A small protein binder for the Thoeris protein ThsB, studied mutant by mutant

Target, a TIR-like domain of the bacterial Thoeris protein ThsB: MARRVFFSFHYEEDINRSMTVRNSWVTRGKEAAGFIDKAEFEKVKRNGENAVYKWIDKQLEGTSVTVVLIGKETLNRQFVQYEIRKSIERGNAIIGIYIHNIRDVRTQRTSVKGNSHTVIGYYNDCTPMYFDSICDGLYDYSEDYGYYNLGSWIEKAAQKKGK
Starting binder, a minibinder of 72 residues: MSAAEKALEIMARIVEEELEEELDFNTLGQLSALYNAALNLKPEFREEFAEDFERFVEENRDELEQFRDILQ

A model of the two together, with the target as the first chain:
């Protein structure tokens, strides 16, 4: 059965590294959701923040797993935080994958590791919600052989969440 | 030349000759995925990697024509 996965990342900073991960998933015949085209993202963004939130809600429909591709500033971005919170509300499994060790295809450079212990929201009692506390798995794409293991990470997280 | 060595050599040429704009963005993305896998390829994945690389080459033959000397 084909599994539809939502990829959450900081488009402007991490598009090249994120395309490496997404294309390893798509190349192996899997379905992906989320922003994958700069022109489409910019078109939606021109209609204001509410349009972006509505687009995200629609992209999450039919997904069972959310993969957060963690670059330097990813978890600090309001749209990424929204995607994570909506994923929680949907009951999606959520994994984090550090991408800083992926060489950017254009610069051939790695980047700086993001902080997975970042507040991405608050519970009703105003207690902070940290990403590394809520995720169902946390991996490094390069060091943990993500090309071969991404599928198993996704399926393990999905099973944990009953998906 | 192994599939992994071919992937590494193609990416090296792309970077050295600044060819990334001559490739389709998705083709370059797929090559980037294979390149990153090749950098730390374990022996137990060599056969699977070679199959993935060969399929990538076949599916992108026109885009990769300029690298025929490496692919042969």
């Amino acid at each position: 059965m084909a599994r539809r996965v939502f990829f959450s990342f900081h488009y402007e900073e991490d598009i090249n590294r994120s395309m490496t991960v997404r294309n390893s998933w798509v190349t192996r015949g899997k379905e992906a959701a989320g922003f994958i085209d700069k022109a489409e993202f910019e078109k939606v963004k021109r209609n204001g923040e509410n349009a972006v939130y509505k687009w995200i809600d629609k992209q999450l429909e039919g997904t069972s797993v959310t993969v957060v591709l963690i670059g330097k500033e990813t978890l600090n971005r309001q749209f990424v935080q929204y995607e994570i919170r909506k994923s929680i509300e949907r009951g999606n499994a959520i994994i984090g994958i550090y991408i800083h060790n992926i060489r950017d295809v254009r610069t051939q450079r790695t980047s700086v590791k993001g902080n997975s212990h970042t507040v991405i929201g608050y519970y009703n009692d105003c207690t902070p919600m940290y990403f590394d506390s809520i995720c169902d798995g946390l991996y490094d794409y390069s060091e943990d052989y993500g090309y071969y293991n991404l599928g198993s990470w996704i399926e393990k997280a999905a099973q944990k969440k009953g998906k | 030349m192994s599939a992994a060595e071919k992937a590494l050599e193609i990416m090296a040429r792309i970077v050295e000759e600044e060819l990334e704009e001559e490739l389709d963005f998705n083709t370059l993305g797929q090559l980037s995925a294979l390149y990153n896998a090749a950098l730390n390829l374990k022996p137990e994945f060599r056969e699977e990697f070679a199959e993935d690389f060969e399929r990538f080459v076949e599916e992108n033959r026109d885009e990769l024509e300029q690298f025929r000397d490496i692919l042969q």

The target belongs to Thoeris, a bacterial defence system against phages. The binder sits on a patch built from two helical stretches of the target, Ile15 to Ser24 and Tyr147 to Asn149, and from loops that include Thr27, Arg28, Ile36, Asp37, Ile102 to Gln108, Ser142 and Tyr145. The patch mixes greasy side chains, exposed tyrosines and several arginines, so it offers both hydrophobic and charged partners.

In the starting binder, helix 2 runs through the middle of this patch. Its Phe25 lies against the target's Ile15 and Met19, Ser32 hydrogen-bonds to Thr20, Ala33 nestles among Thr20, Ser24 and Tyr147, and Tyr35 hydrogen-bonds to Arg103. In the loop before it, Glu20 rests on Arg106. On helix 3, Glu48 and Asp52 both form salt bridges with Arg28.

Structures and outcomes alike are computed, by comparing modelled interfaces, and nothing here is measured. Each mutant is built on the best design so far, called the incumbent, and replaces it only if it is predicted to bind better.

Do the changes Ser32 to Pro and Phe45 to Pro, made together, reduce the binder's affinity for the target? Yes, the model predicts a large reduction, and the starting design remains the incumbent. Ser32, in helix 2, hydrogen-bonds to the target's Thr20, and Phe45, in helix 3, touches Tyr148. In the mutant neither position is placed with confidence. A likely reason is that proline, which lacks the backbone hydrogen a helix uses, disturbs both helices, though the pair cannot say which change matters more.

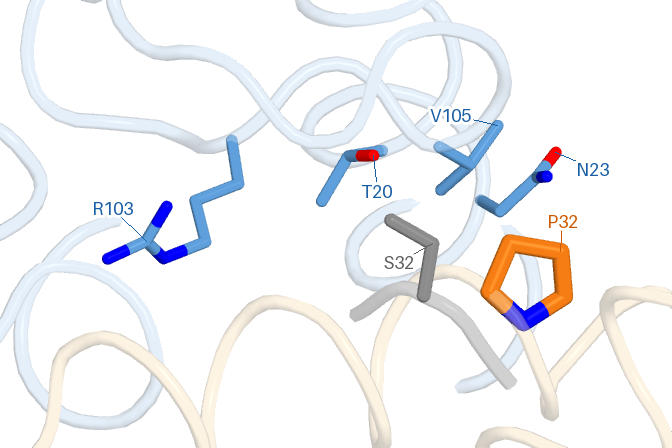
Ser32 to Pro in close-up, with the old side chain gray, the new one orange and the target's Thr20, Asn23, Arg103 and Val105 blue. Only one of the repeated predictions is pictured each time, with dashes for its possible hydrogen bonds; only those that persist from model to model count as bonds in the text.

Should Ser32 to Asn together with Asp52 to Tyr be considered a gain-of-binding variant? No, it is predicted to lose binding, and by a wide margin, so the incumbent stays. Ser32 gives up its hydrogen bond to the target's Thr20. Asp52, on helix 3, gives up a salt bridge with Arg28 and a hydrogen bond to Tyr147. The model finds no reliable placement for either new residue. Tyrosine carries no negative charge to offer Arg28, which may be part of the cost, but asparagine's share is unknown.

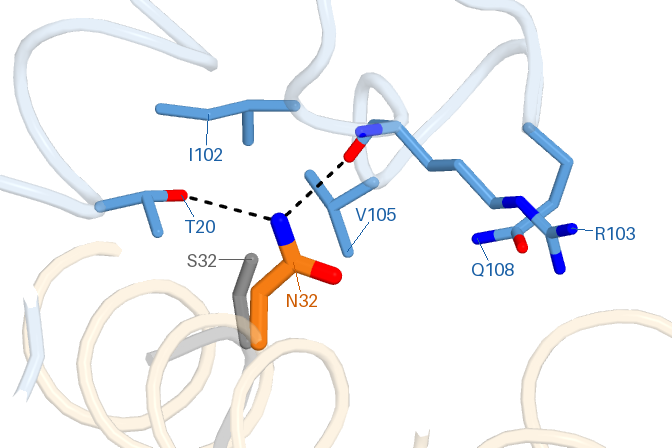
Ser32 to Asn in close-up, with the target's Thr20, Ile102, Arg103, Val105 and Gln108.

Imagine a version of this binder that differs from the incumbent only by Ala33 to Val and Asp52 to Ala. How would its affinity for the target compare? Much lower, according to the prediction, and the incumbent is kept. Ala33 is a small residue in helix 2, set against the target's Thr20, Ser24 and Tyr147, while Asp52 again supplies the charge facing Arg28. Neither replacement settles into a dependable position. Alanine at 52 removes the acid entirely, a plausible source of loss, but the contacts do not separate it from the effect of the bulkier valine.

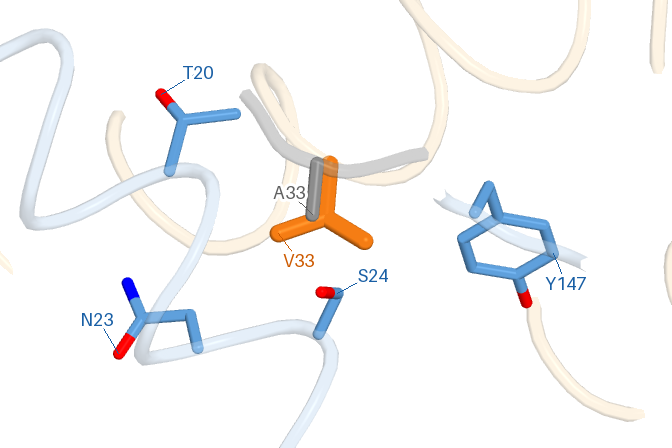
Ala33 to Val in close-up, with the target's Thr20, Asn23, Ser24 and Tyr147.

Do Glu20 to Phe and Phe49 to His improve complementarity at the interface with the target? Yes, binding is predicted to improve, and this mutant becomes the incumbent. Glu20, in the loop before helix 2, touches only the target's Arg106; Phe20 reaches both Val105 and Arg106. At position 49, on helix 3, either residue only grazes Tyr148. Elsewhere the side chain of Asn36 gains a hydrogen bond to the backbone of Arg103, while Leu28, Leu34 and Leu41 each lose a contact. The greasy surface of Phe20 probably suits Val105, though histidine's part is not isolated.

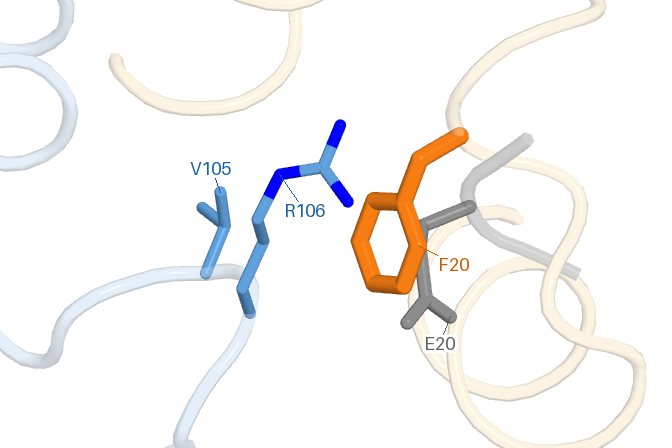
Glu20 to Phe in close-up, with the target's Val105 and Arg106.

Predict the direction in which Ala33 to Val plus Ala37 to Phe shifts affinity for the target. Sharply downward, says the model, so the incumbent, now with Phe20 and His49, stands. The new side chains actually touch more: Val33 adds the target's Asn23 to its neighbours, and Phe37 adds Tyr148 to Tyr147. Yet Gln30 loses its contact with Asn23, and Asp52 loses its salt bridge with Arg28. The added bulk in helix 2 may push other contacts out of place, a reminder that more touching is not always better.

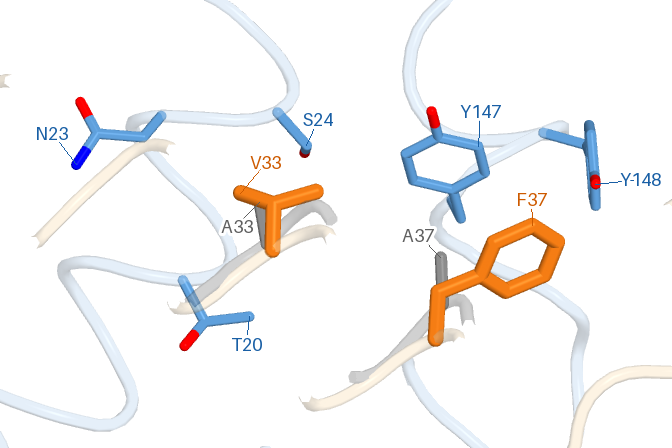
Ala33 to Val and Ala37 to Phe in close-up, with the target's Thr20, Asn23, Ser24, Tyr147 and Tyr148.

May I ask you to tell me whether the mutant with Phe45 to Ile and Asp52 to Lys binds the target less or more avidly than the incumbent? Far less avidly, by prediction, and the incumbent is unchanged. Ile45 still touches the target's Tyr148 and also meets Tyr147. Lys52, however, has neither the salt bridge with Arg28 nor the hydrogen bond to Tyr147, and only brushes that tyrosine. Placing a positive charge near the positive Arg28 is the likelier problem, although the isoleucine is never tested alone.

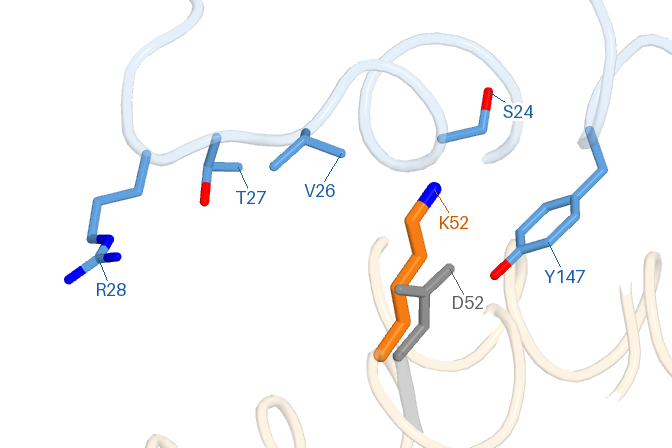
Asp52 to Lys in close-up, with the target's Ser24, Val26, Thr27, Arg28 and Tyr147.

Do Phe20 to Glu and Gln30 to Ile reduce the binder's affinity for the target? Yes, and the predicted reduction is large; the incumbent holds. The first change restores the residue of the starting design. Glu20 loses the target's Val105 and makes only slight contact with Arg106. In helix 2, Ile30 has a weaker hold on Asn23 than Gln30 had, with a light touch on Thr27. Losing the aromatic ring beside Val105 may explain much of this, but the pair leaves the blame shared.

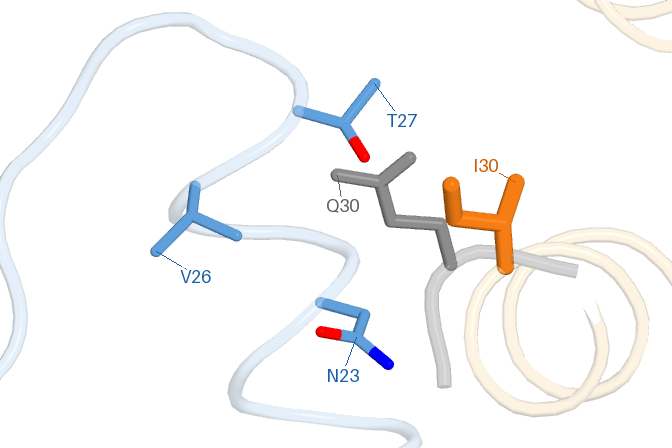
Gln30 to Ile in close-up, with the target's Asn23, Val26 and Thr27.

Should Leu39 to Val with Arg55 to Asp be considered a gain-of-binding variant? No, it is predicted to lose binding, and the incumbent remains. Leu39, near the end of helix 2, lies against the target's Arg103; the shorter Val39 has no steady contact. Arg55, on helix 3, only skims Thr27 and Arg28, and Asp55 touches nothing steadily. The hydrogen bond from Asn36 to the backbone of Arg103 also goes. Valine's smaller size plausibly loosens the grip around Arg103, with aspartate's role unresolved.

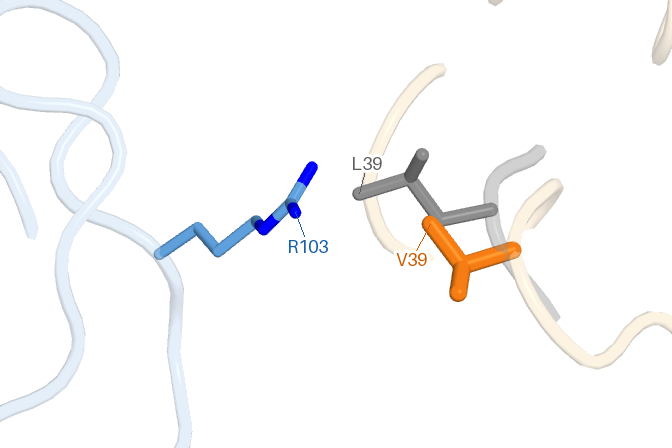
Leu39 to Val in close-up, with the target's Arg103.

Imagine a version of this binder that differs from the incumbent only by Glu18 to Asp and Gln30 to Ile. How would its affinity for the target compare? It is predicted to be roughly the same, and the incumbent is kept. Residue 18 has no steady contact with either side chain, and both are acids. Ile30 keeps the contact with the target's Asn23, and Tyr35 gains one with Gln108. Since isoleucine at 30 is tolerated here, the large predicted loss seen when it accompanied Glu20 probably owes more to Glu20.

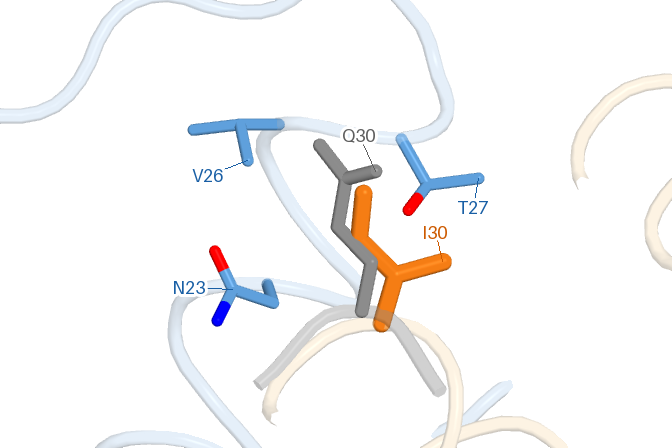
Gln30 to Ile in close-up, set in the mutant that also carries Glu18 to Asp, with the target's Asn23, Val26 and Thr27.

Do Tyr35 to Arg and Ala37 to Pro improve complementarity at the interface with the target? No, binding is predicted to worsen, and the incumbent stays. In helix 2, Tyr35 hydrogen-bonds to the target's Arg103 and Gln108, and Arg35 replaces this with a positive charge close to the positive Arg103. Pro37 keeps Tyr147 and adds Tyr148, but Asn36 and Leu39 both lose their hold on Arg103. Repulsion between like charges is a reasonable explanation, and a proline within the helix may add to it.

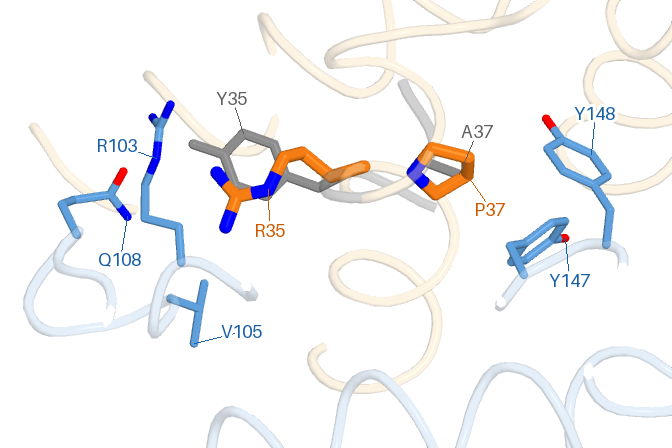
Tyr35 to Arg and Ala37 to Pro in close-up, with the target's Arg103, Val105, Gln108, Tyr147 and Tyr148.

Predict the direction in which Phe20 to Tyr plus Gln30 to Glu shifts affinity for the target. Downward, in the model's estimate, so the incumbent is retained. Tyr20 hydrogen-bonds through its side chain to the backbone of the target's Arg106 but no longer touches Val105. Glu30 still lies against Asn23. The more polar tyrosine may suit the greasy Val105 less well than phenylalanine does, but the new charge at 30 could also contribute.

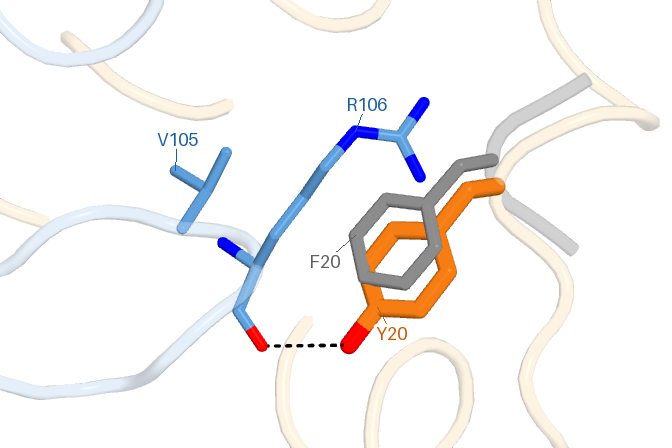
Phe20 to Tyr in close-up, with the target's Val105 and Arg106.

May I ask you to tell me whether the mutant with Asn26 to Tyr and Arg55 to His binds the target less or more avidly than the incumbent? About equally avidly, by prediction, so nothing is carried forward. Asn26, at the start of helix 2, hydrogen-bonds to the target's Arg22. Tyr26 gives that up, but its backbone hydrogen-bonds to Asn23 and its side chain meets Ile36. His55 still only skims Thr27. Leu28 and Gln30 gain contacts while Asn36 loses Thr20, so gains and losses seem to balance.

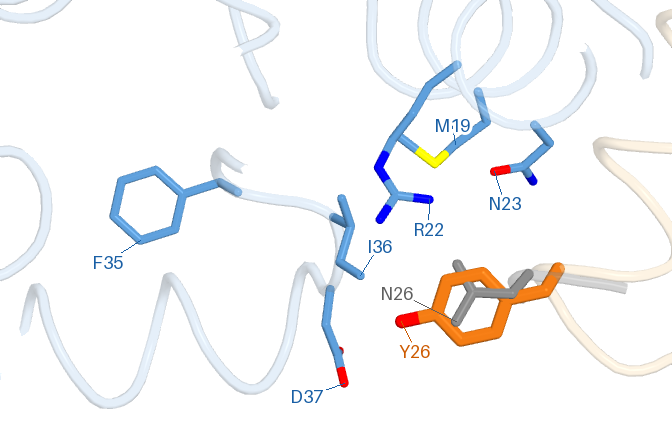
Asn26 to Tyr in close-up, with the target's Met19, Arg22, Asn23, Phe35, Ile36 and Asp37.

Do Glu21 to Lys and Leu34 to Lys reduce the binder's affinity for the target? Yes, a large predicted reduction, and the incumbent stands. Glu21, in the loop before helix 2, forms a salt bridge with the target's Arg106, and Lys21 has no steady partner. Lys34, by contrast, gains a hydrogen bond to Thr27 and a fuller contact with Tyr147. Swapping an acid for a base near Arg106 is the more obvious cost, though the two lysines are not tested apart.

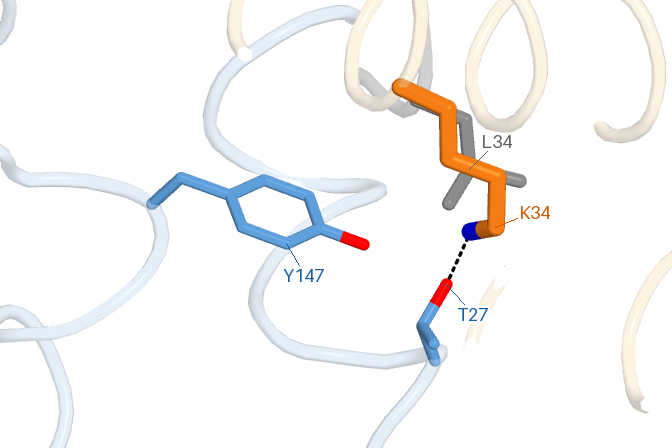
Leu34 to Lys in close-up, with the target's Thr27 and Tyr147.

Should Ala37 to Gln with Glu48 to Arg be considered a gain-of-binding variant? No, binding is predicted to be neutral, and the incumbent is kept. Gln37 still touches the target's Tyr147. On helix 3, Arg48 loses the salt bridge with Arg28 but keeps its contact with Tyr148. Asn36 trades Thr20 for Arg103, and Gln30 lets go of Asn23. The lost salt bridge might be expected to hurt; perhaps Asp52, the other acid facing Arg28, is enough.

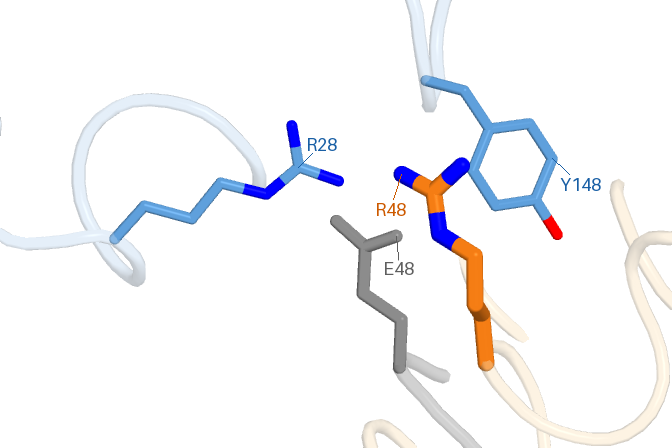
Glu48 to Arg in close-up, with the target's Arg28 and Tyr148.

Imagine a version of this binder that differs from the incumbent only by Ala33 to Arg and Leu39 to Met. How would its affinity for the target compare? Lower, the model predicts, and the incumbent remains. Arg33 hydrogen-bonds through its side chain to the backbone of the target's Asn23 and reaches Thr27, but loses Thr20 and Tyr147. Met39 keeps Arg103. The salt bridge between Asp52 and Arg28 disappears. A long, charged side chain probably fits poorly where a small alanine sits, though methionine is not cleared.

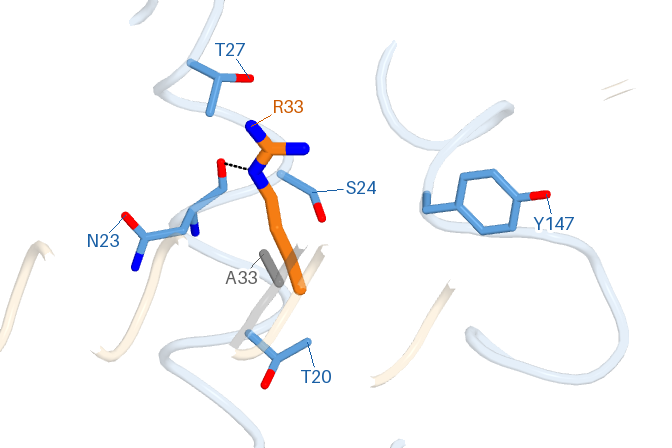
Ala33 to Arg in close-up, with the target's Thr20, Asn23, Ser24, Thr27 and Tyr147.

Do Phe25 to Val and Leu39 to Ile improve complementarity at the interface with the target? No, binding is predicted to worsen, leaving the incumbent in place. Phe25, at the start of helix 2, lies among the target's Ile15, Met19, Phe35 and Asp37, whereas Val25 keeps only Met19. Ile39 makes just a glancing contact with Arg103. The smaller valine likely leaves part of the greasy pocket uncovered, and the weaker contact at 39 may add to the loss.

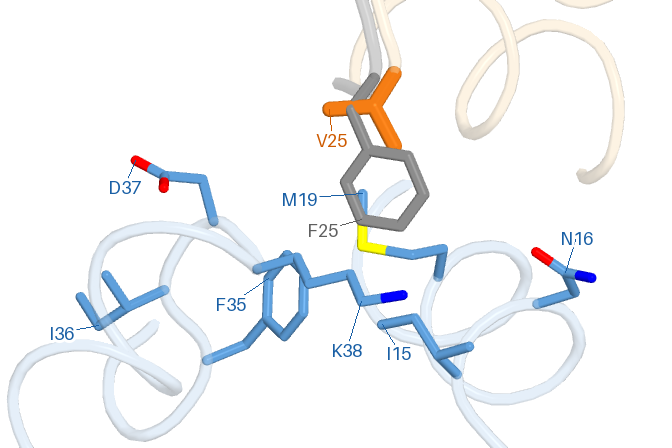
Phe25 to Val in close-up, with the target's Ile15, Asn16, Met19, Phe35, Ile36, Asp37 and Lys38.

Predict the direction in which Phe20 to Tyr plus Phe25 to Ile shifts affinity for the target. Downward again, by the model's reckoning, and the incumbent holds. Tyr20 hydrogen-bonds to the backbone of the target's Arg106 but loses Val105, as before. Ile25 retains only a faint touch on Met19. Leu34 gains Tyr147, which does not make up the difference. Both positions lose aromatic or greasy contact, so either or both may be responsible.

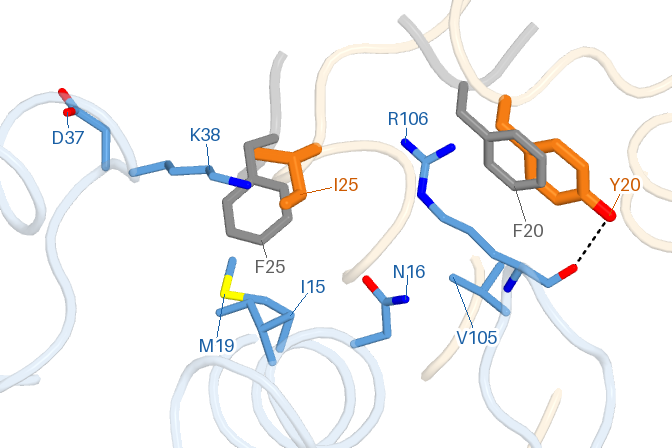
Phe25 to Ile and Phe20 to Tyr in close-up, with the target's Ile15, Asn16, Met19, Asp37, Lys38, Val105 and Arg106.

May I ask you to tell me whether the mutant with Phe20 to Asp and Ser32 to Ala binds the target less or more avidly than the incumbent? Much less avidly, by prediction, so the incumbent stays. Phe20 covers the target's Val105 and Arg106, and Ser32 hydrogen-bonds to Thr20 while touching Val105. The model cannot place either new residue reliably. Aspartate has no greasy surface for Val105, and alanine cannot form the side-chain hydrogen bond to Thr20, so both changes plausibly cost something.

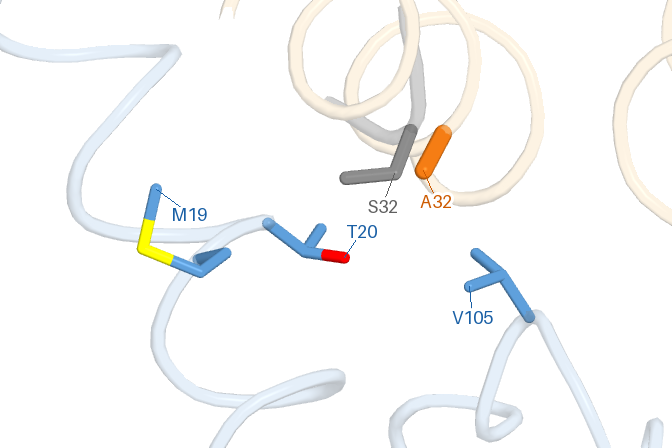
Ser32 to Ala in close-up, with the target's Met19, Thr20 and Val105.

Do Phe25 to Trp and Leu41 to Pro reduce the binder's affinity for the target? No, they are predicted to raise it, and this mutant becomes the incumbent. Trp25 keeps the target's Ile15, Met19 and Asp37, though not Phe35. Pro41, in the loop after helix 2, moves from a faint touch on Tyr148 to one on Tyr145. Leu34 gains Tyr147, His49 gains Tyr148, and the side chain of Asn40 hydrogen-bonds to the backbone of Ser142. Large aromatic rings seem to suit position 25, but proline may contribute too.

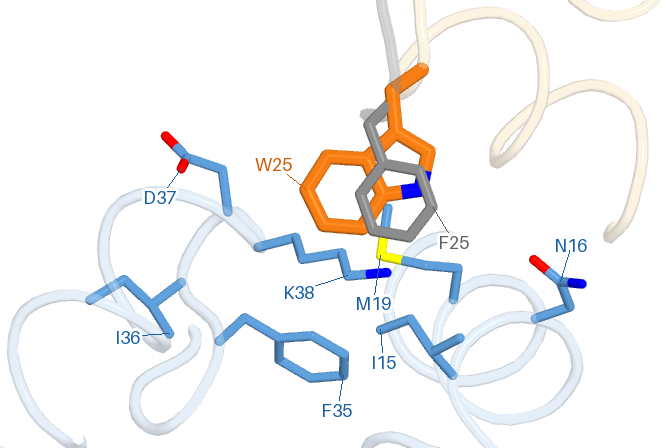
Phe25 to Trp in close-up, with the target's Ile15, Asn16, Met19, Phe35, Ile36, Asp37 and Lys38.

That last mutant is the overall best, and it is predicted to bind far better than the starting design. It carries four changes: Glu20 to Phe, Phe25 to Trp, Leu41 to Pro and Phe49 to His.
Final binder: MSAAEKALEIMARIVEEELFEELDWNTLGQLSALYNAALNPKPEFREEHAEDFERFVEENRDELEQFRDILQ

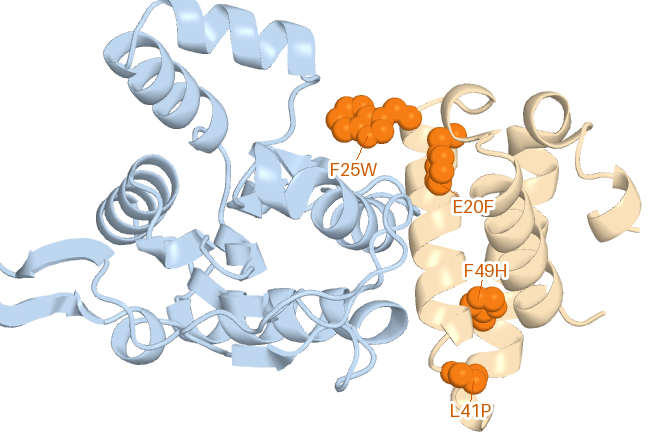
The whole final complex, with the target pale blue, the binder pale orange and the side chains that differ from the start shown as orange spheres.

What does this target want from a binder? Every mutant here pairs two changes, so these lessons are what the predictions favor, not proven rules. Helix 2 carries most of the interface. At position 25 they favor a large aromatic residue against the target's Ile15 and Met19: tryptophan appears in a better mutant, valine and isoleucine in worse ones. At position 20 they favor phenylalanine beside Val105 and Arg106, with tyrosine, glutamate and aspartate all appearing in weaker mutants.

Position 32 appears to want serine, small and able to hydrogen-bond to Thr20; proline, asparagine and alanine all come with large losses. Position 33 appears to want alanine, since valine and arginine both come with losses even where they add contacts. Tyr35 and Leu39 look worth keeping against Arg103, and every replacement tried for them falls in a weaker mutant.

Acids matter opposite some of the target's arginines. Asp52, facing Arg28, is never replaced without a large predicted loss, and Glu21 pairs with Arg106. Glu48 seems more dispensable. Positions 18, 26, 30, 37 and 55 tolerate at least one substitution.

Avoid proline inside the helices, new positive charges near Arg28, Arg103 and Arg106 unless, as at position 48, the model tolerates them, and extra bulk at position 33. Above all, do not judge a change by its new contacts alone, because several mutants gain some and are still predicted to bind less well.